Nanobody design against a cyclophilin-like domain-containing protein

The target was a cyclophilin-like domain-containing protein from Gammaproteobacteria.

Target sequence: MKVNMKVNQQVYRIELSDTPAARAFAQTLPVTLKMDDLNRNEKFAELAQALPTREARAGTIHAGDIMLYGTQTLVVFYQTFSSDYRYTPLGKIVAPDGLEAGLGEGTAEVTFY

Starting nanobody: EVQLVESGGGLVQPGGSLTLSCAASGFTFSSYVMAWYRQAPGKKRELVAGITTGGSTAYMDSVKGRFTISRDNAKNSVYLQMNSLRAEDTAVYYCATNKYNSLELMRRPDFWDLWGQGTLVTVSS

Here is the predicted structure of the unmutated complex.
């Protein structure tokens, strides 16, 4: 299942997982979110509604991973690092090269469609 | 200078009550999310209670019904009323803040931008 993420003038392709959470996220599209920066490794935004969860310990997070924290916090990771936190995986950006620069510093306006 | 200063800790008997206060300065307090965390010896820092800018609250399960978080924007302060205290509540309690409003991310210690120095609560007979 494929969707797009647009930020500024750049478009990224996303491969969503074949899971209830990812299908529910896809059904909310198109959506534009004000995504805030956290820890210089991720952008996050609260979704309008909770999604079904199947949380697992993240282990190694990779740049381009897209996950759900809790029930309605969408997270786009732009760094690769280890995490002990639990997330519901949603999908991955197919070619995440330059993602940090594309997302920019601070808050970003991000459209999923 | 942005500061958070906790006060009100002390020694209390099991079943007793205590009120913690956290005074904030150097930022627009009403625009910030506030929380109380605690850390017992040998344990990780954990959320006790949080309160959003709009007044929504979150509590850890073991304190629900016993602890109440509140805020007074006129006094730039957040409070933790602690009732029915137990020995397991013994910990250093920390005030924390962030500008990003999130109930879910409150539970992550790495969410918080600024921490106070802490105030010790000892529950012992």
């Amino acid at each position: 299942m494929k969707v797009n993420m647009k930020v500024n003038q750049q478009v990224y392709r996303i491969e969503l997982s074949d899971t209830p959470a990812a299908r529910a996220f896809a059904q909310t599209l198109p959506v534009t979110l004000k995504m805030d920066d956290l820890n210089r490794n991720e952008k996050f935004a609260e979704l309008a509604q909770a999604l079904p969860t199947r949380e697992a310990r993240a282990g190694t997070i990779h740049a381009g991973d897209i996950m759900l924290y809790g029930t309605q916090t969408l997270v786009v990771f732009y760094q690769t690092f280890s995490s002990d936190y639990r997330y519901t995986p949603l999908g991955k950006i197919v070619a995440p090269d330059g993602l940090e620069a594309g997302l920019g510093e601070g808050t970003a306006e991000v459209t999923f469609y | 200078e942005v500061q958070l200063v906790e006060s009100g800790g002390g020694l209390v008997q099991p079943g007793g009550s205590l009120t913690l206060s956290c005074a904030a300065s150097g930022f627009t307090f009403s625009s910030y999310v506030m929380a109380w965390y605690r850390q017992a010896p040998g344990k990780k820092r954990e959320l006790v209670a949080g309160i959003t800018t709009g007044g929504s609250t979150a509590y850890m399960d073991s304190v629900k019904g016993r602890f109440t978080i509140s805020r007074d924007n006129a006094k730039n302060s957040v409070y933790l009323q602690m009732n029915s205290l137990r020995a397991e509540d013994t910990a250093v309690y920390y005030c924390a803040t962030n500008k990003y409003n999130s109930l879910e991310l409150m539970r992550r210690p790495d969410f918080w931008d600024l921490w106070g120095q802490g105030t010790l609560v000892t529950v012992s007979s």

Every structure and every verdict on binding here is a prediction drawn from a computer model of the interface, not a measurement.

Step 1. The starting nanobody, as the current lead, received N101S and E104S in CDR3 (numbered sequentially along the chain). N101 had no stable target contact, whereas E104 lay against target Y69 and G70 and hydrogen-bonded to the backbone of T71, Q72 and T73 and to both threonine side chains. The pair was a large predicted loss for binding. The variant could not be placed reliably on the target. Serine was probably too short to replace a carboxylate held by so many donors, though N101S may have contributed.

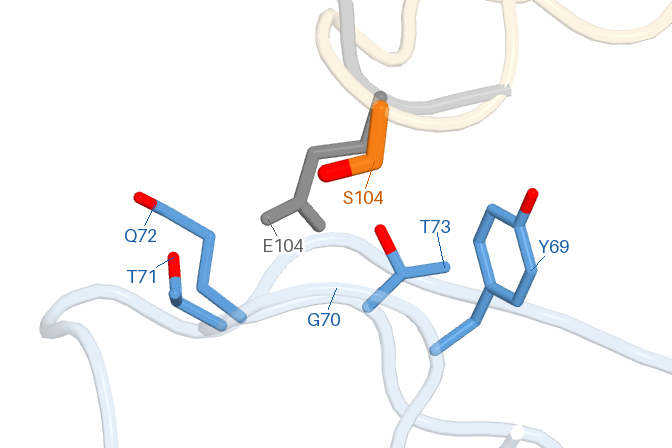
E104S beside target Y69, G70, T71, Q72 and T73, with the old side chain gray, the new one orange and target residues blue. Dashes in these pictures mark polar contacts in a single prediction; the discussion ignores those that don't recur across predictions.

Step 2. Y100F and R108P were tried together. Y100 rested on target D36 and F44, while R108 formed a salt bridge with target E42, lay against Y69 and Y85, and hydrogen-bonded to Y87. The variant was predicted to be a far worse binder than the current lead, and no dependable complex emerged. Proline lacks arginine's charge and reach and constrains the backbone, making it the likelier culprit, but neither replacement was tested alone.

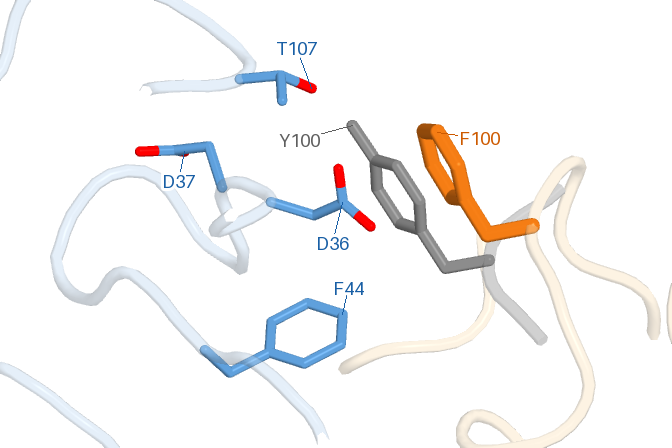
Y100F laid onto the earlier design's pose, near target D36, D37 and F44.

Step 3. S102Y replaced a serine that only grazed target T73, and R108F replaced the arginine that engaged target E42, Y69, Y85 and Y87. Predicted binding suffered badly, with no convincing placement on the target. Phenylalanine might suit neighboring tyrosines but cannot make a salt bridge, and the bulky Y102 may also have crowded the interface.

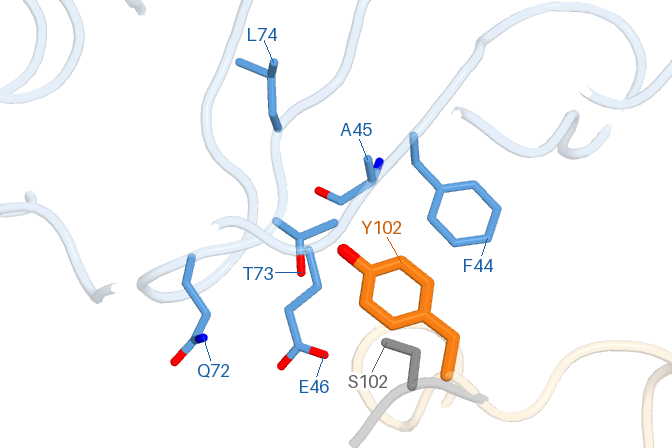
S102Y laid onto the earlier design's pose, near target F44, E46, Q72 and T73.

Step 4. S102L again changed the serine that brushed target T73, while D113S changed a CDR3 residue with no lasting target contact. In the model, the combination seemed strongly unfavorable to binding. No reliable bound structure was found, and the old contacts did not explain why. Leucine may have fitted poorly, or D113 may have supported the loop's shape.

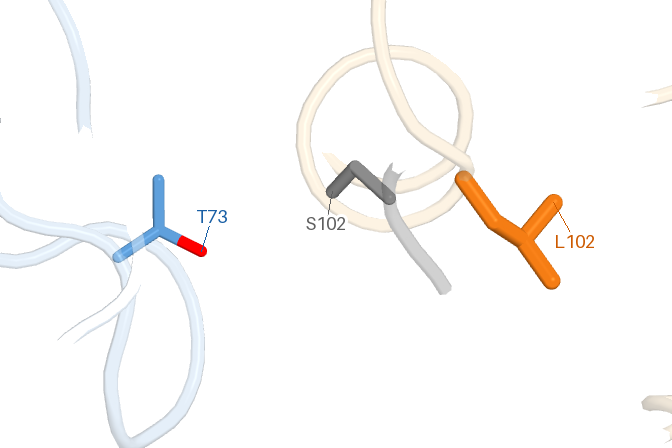
S102L laid onto the earlier design's pose, beside target T73.

Step 5. L105I changed the leucine nestled against target F44, Y69 and T73, and R108K changed the binder's partner for target E42, Y69, Y85 and Y87. Together they were a large loss for computed binding, leaving the bound position uncertain. Preserving hydrophobicity and charge was apparently insufficient at one or both sites. Isoleucine branches closer to the backbone than leucine, and lysine lacks arginine's flat, hydrogen-bonding guanidinium group.

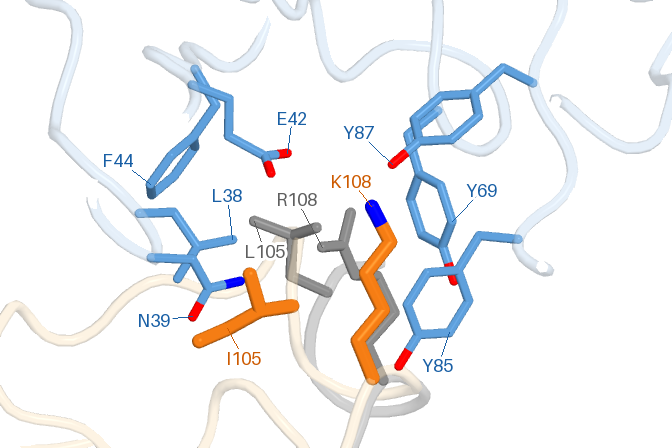
R108K and L105I laid onto the earlier design's pose, among target E42, F44, Y69, Y85 and Y87.

Step 6. N98A replaced a residue near the base of CDR3 that had no consistent contact with the target. The variant was predicted to be a better binder than the current lead and took its place. A98 made no stable contact either, so any benefit was presumably indirect, perhaps through how the loop sat on the framework.

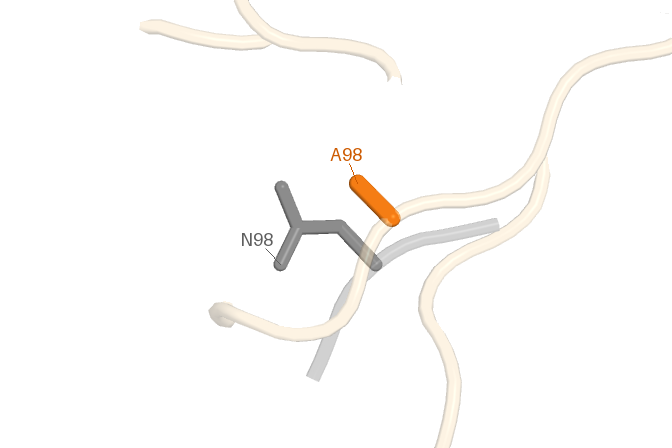
N98A, with no target residue close enough to be drawn.

Step 7. E104L and L105F were made on the N98A design. E104 was hydrogen-bonded to target T71 through T73 and touched Y69 and G70, while L105 sat against target F44, Y69 and T73. Modeled binding suffered severely, and there was no trustworthy complex to inspect. Leucine's side chain cannot accept the target loop's hydrogen bonds, and phenylalanine may have overfilled the space at binder position 105.

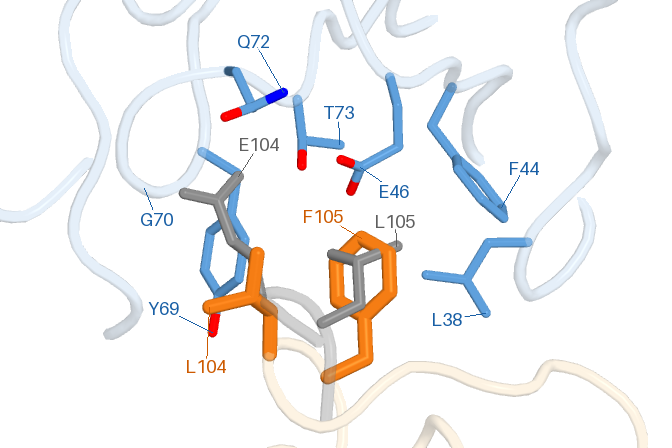
E104L and L105F near target F44, Y69, G70, Q72 and T73.

Step 8. T52S changed a CDR2 residue without stable target contacts, and Y100N replaced the ring lying on target D36 and F44. The pair seemed favorable to predicted binding, and both joined N98A in the current lead. N100 kept contact with target F44 and gained a hydrogen bond to the backbone of D37. S52 still had no lasting contact, and binder E104 stopped touching target Y69. An amide pairing with a target strand's backbone was a plausible explanation, although the two replacements were not separated.

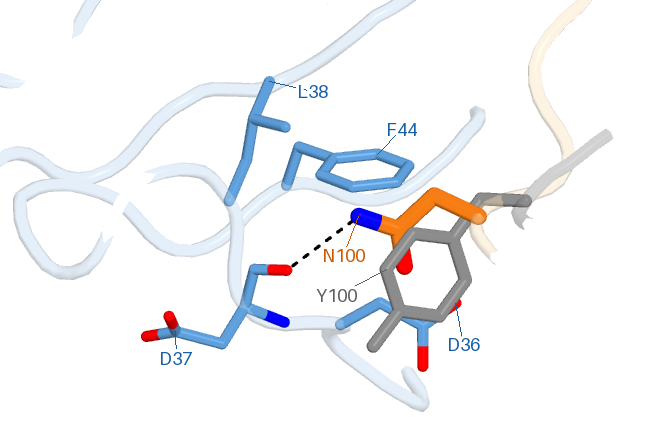
Y100N beside target D36, D37, L38 and F44.

Step 9. N100Y restored tyrosine where asparagine had contacted target D37 and F44, and E104A replaced the glutamate held by target G70 through T73. This was a large predicted loss for binding, with no well-defined docking position. Because earlier leads had accommodated Y100, the missing carboxylate was the stronger suspect.

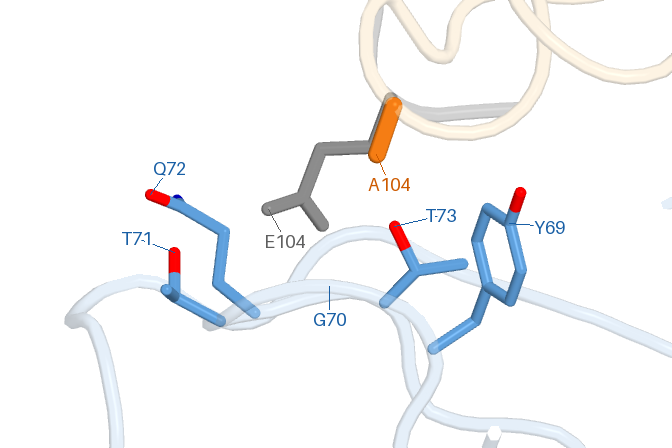
E104A beside target Y69 through T73.

Step 10. E104A was tried alone, replacing the side chain hydrogen-bonded to target T71, Q72 and T73 while leaving binder N100 in place. The variant was computed to be a far worse binder than the current lead. It too lacked a reliable bound structure. This replacement was thus enough to undo the modeled interface, suggesting that the glutamate anchored CDR3 to the target loop.

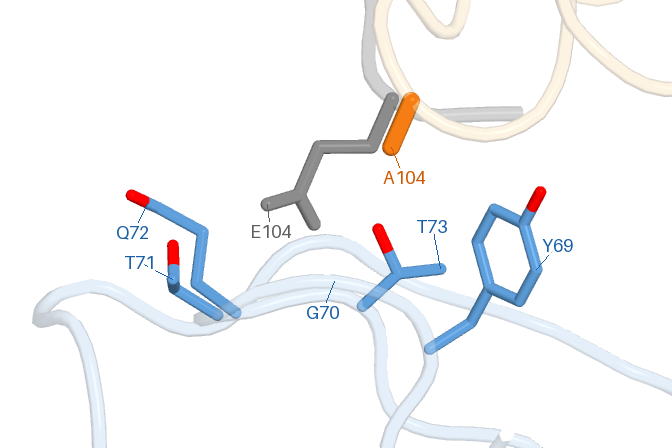
The single replacement E104A, with target Y69, G70, T71, Q72 and T73.

Step 11. S102N replaced a serine that lightly touched target F44 and T73. Predicted binding was essentially unaffected, so the current lead kept serine. N102 settled against target F44 and hydrogen-bonded to T73. The cost of stripping water from the amide may have offset these new contacts.

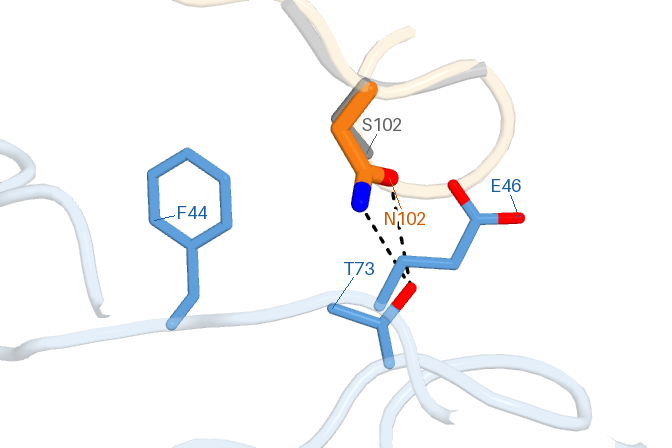
S102N near target F44, E46 and T73.

Step 12. S56R put arginine at a CDR2 position with no persistent target contact. It seemed inconsequential for modeled binding and was not kept. R56 found no stable partner on the target either, so its charge probably lay too far away to matter.

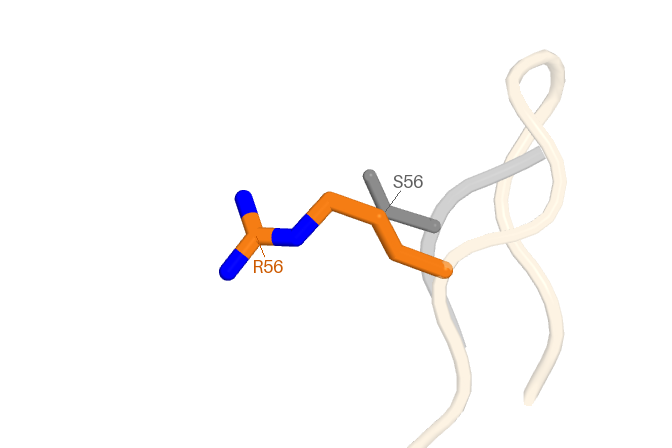
S56R, with no target residue near enough to be shown.

Step 13. E104D shortened by one methylene the side chain that lay on target G70 and T71 and hydrogen-bonded to T71 through T73. It was a large loss for predicted binding. D104 still hydrogen-bonded to the backbone of target Q72 and T73 and to the T73 side chain, and it rested against T73, but the G70 and T71 contacts were gone. The site evidently needed glutamate's reach as well as its charge.

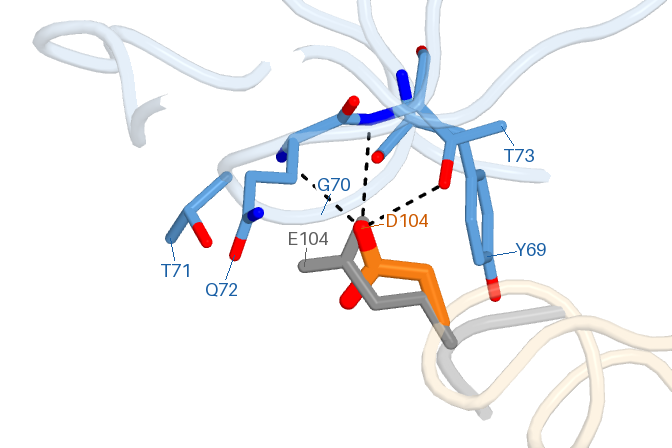
E104D beside target Y69, G70, T71, Q72 and T73.

Step 14. R108V replaced the arginine that paired with target E42 and contacted Y69, Y85 and Y87. The variant was expected to be a far worse binder than the current lead, and the model could not place it with confidence. Short, uncharged valine presumably supplied neither the polar interactions nor the reach to the tyrosines. This isolated an effect at binder position 108, which had previously been changed only alongside other residues.

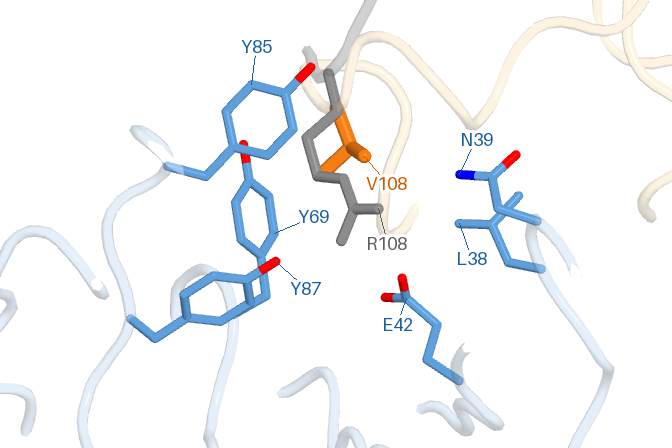
R108V laid onto the earlier design's pose, near target E42, Y69, Y85 and Y87.

Step 15. N101Y replaced an asparagine that just brushed target F44. Computed binding suffered greatly. Y101 likewise only skimmed F44, and binder E104 regained contact with target Y69, so the contacts did not account for the drop. The larger ring may have disturbed CDR3's preferred shape.

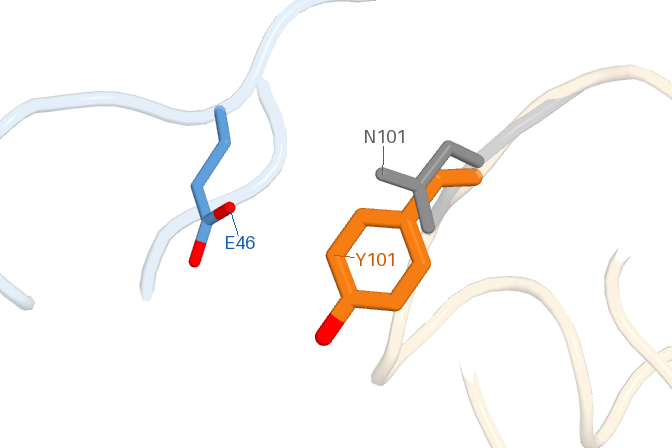
N101Y near target E46.

Step 16. A58I changed a CDR2 residue with no stable target contact, and S102N again replaced the serine grazing target F44 and T73. In the model, the pair seemed favorable to binding, and both were kept. N102 again lay against target F44 and hydrogen-bonded to T73, while I58 made no lasting contact. Since S102N alone had been neutral in the same lead, the gain appeared to depend on A58I, either by itself or together with N102. The contacts did not show how.

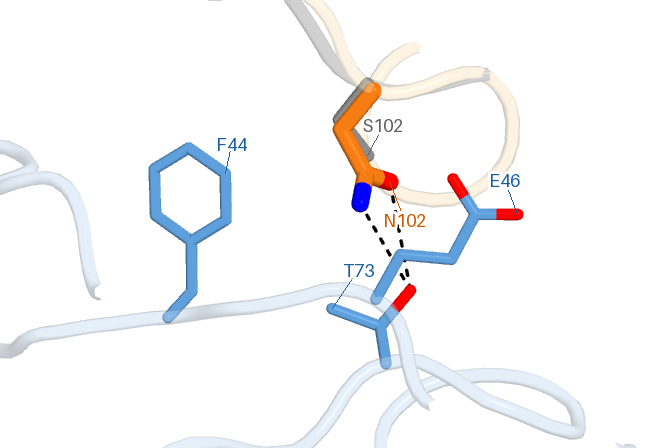
S102N with target F44, E46 and T73.

The best design came from step 16 and carried T52S, A58I, N98A, Y100N and S102N. It had a confidently modeled interface and was predicted to bind far better than the starting nanobody.

Final sequence: EVQLVESGGGLVQPGGSLTLSCAASGFTFSSYVMAWYRQAPGKKRELVAGISTGGSTIYMDSVKGRFTISRDNAKNSVYLQMNSLRAEDTAVYYCATAKNNNLELMRRPDFWDLWGQGTLVTVSS

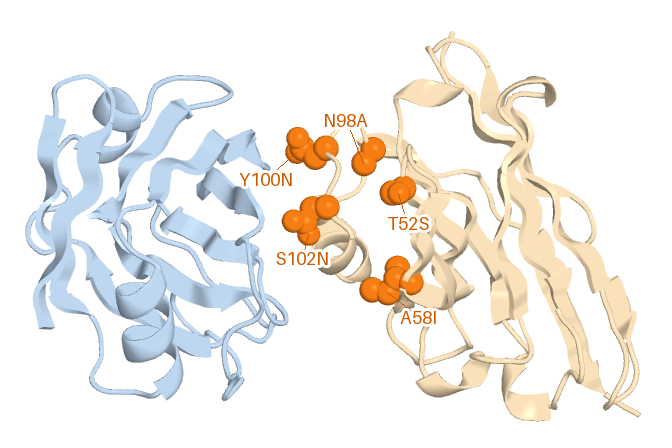
The final complex, with the target pale blue, the binder pale orange and the side chains that differ from the start as orange spheres.

Against this target, the predictions favored an interface carried by CDR3 and anchored by two long, charged side chains. Binder position 104 needed glutamate to reach the donors of target T71 through T73, and even aspartate fell well short. Binder position 108 favored arginine, which paired with target E42 while engaging Y69, Y85 and Y87. Between the anchors, binder L105 covered target F44, Y69 and T73. Leucine was the safest choice there, though its alternatives were only tested alongside anchor replacements.

Around this core, the best model used asparagines at binder positions 100 and 102, both touching target F44 and hydrogen-bonding to D37 and T73 respectively. Binder P109 and D110 lay against target Y85, D110 also hydrogen-bonded to target N39 and Y85, and binder F111 touched target L38. Those three binder residues were never varied, so any cost of D110 sitting near the like charge of target E42 remained unknown.

The predictions argued against replacing either anchor, even with a residue of the same charge, and against tyrosine at binder position 101. Tyrosine or leucine at 102 also looked risky, though only from paired replacements. Every predicted gain kept binder E104, L105 and R108 and included a replacement outside the direct contacts, at 98, 52 or 58. The models therefore favored preserving that core, using compact polar side chains at its edge, and varying the residues that may support the loop.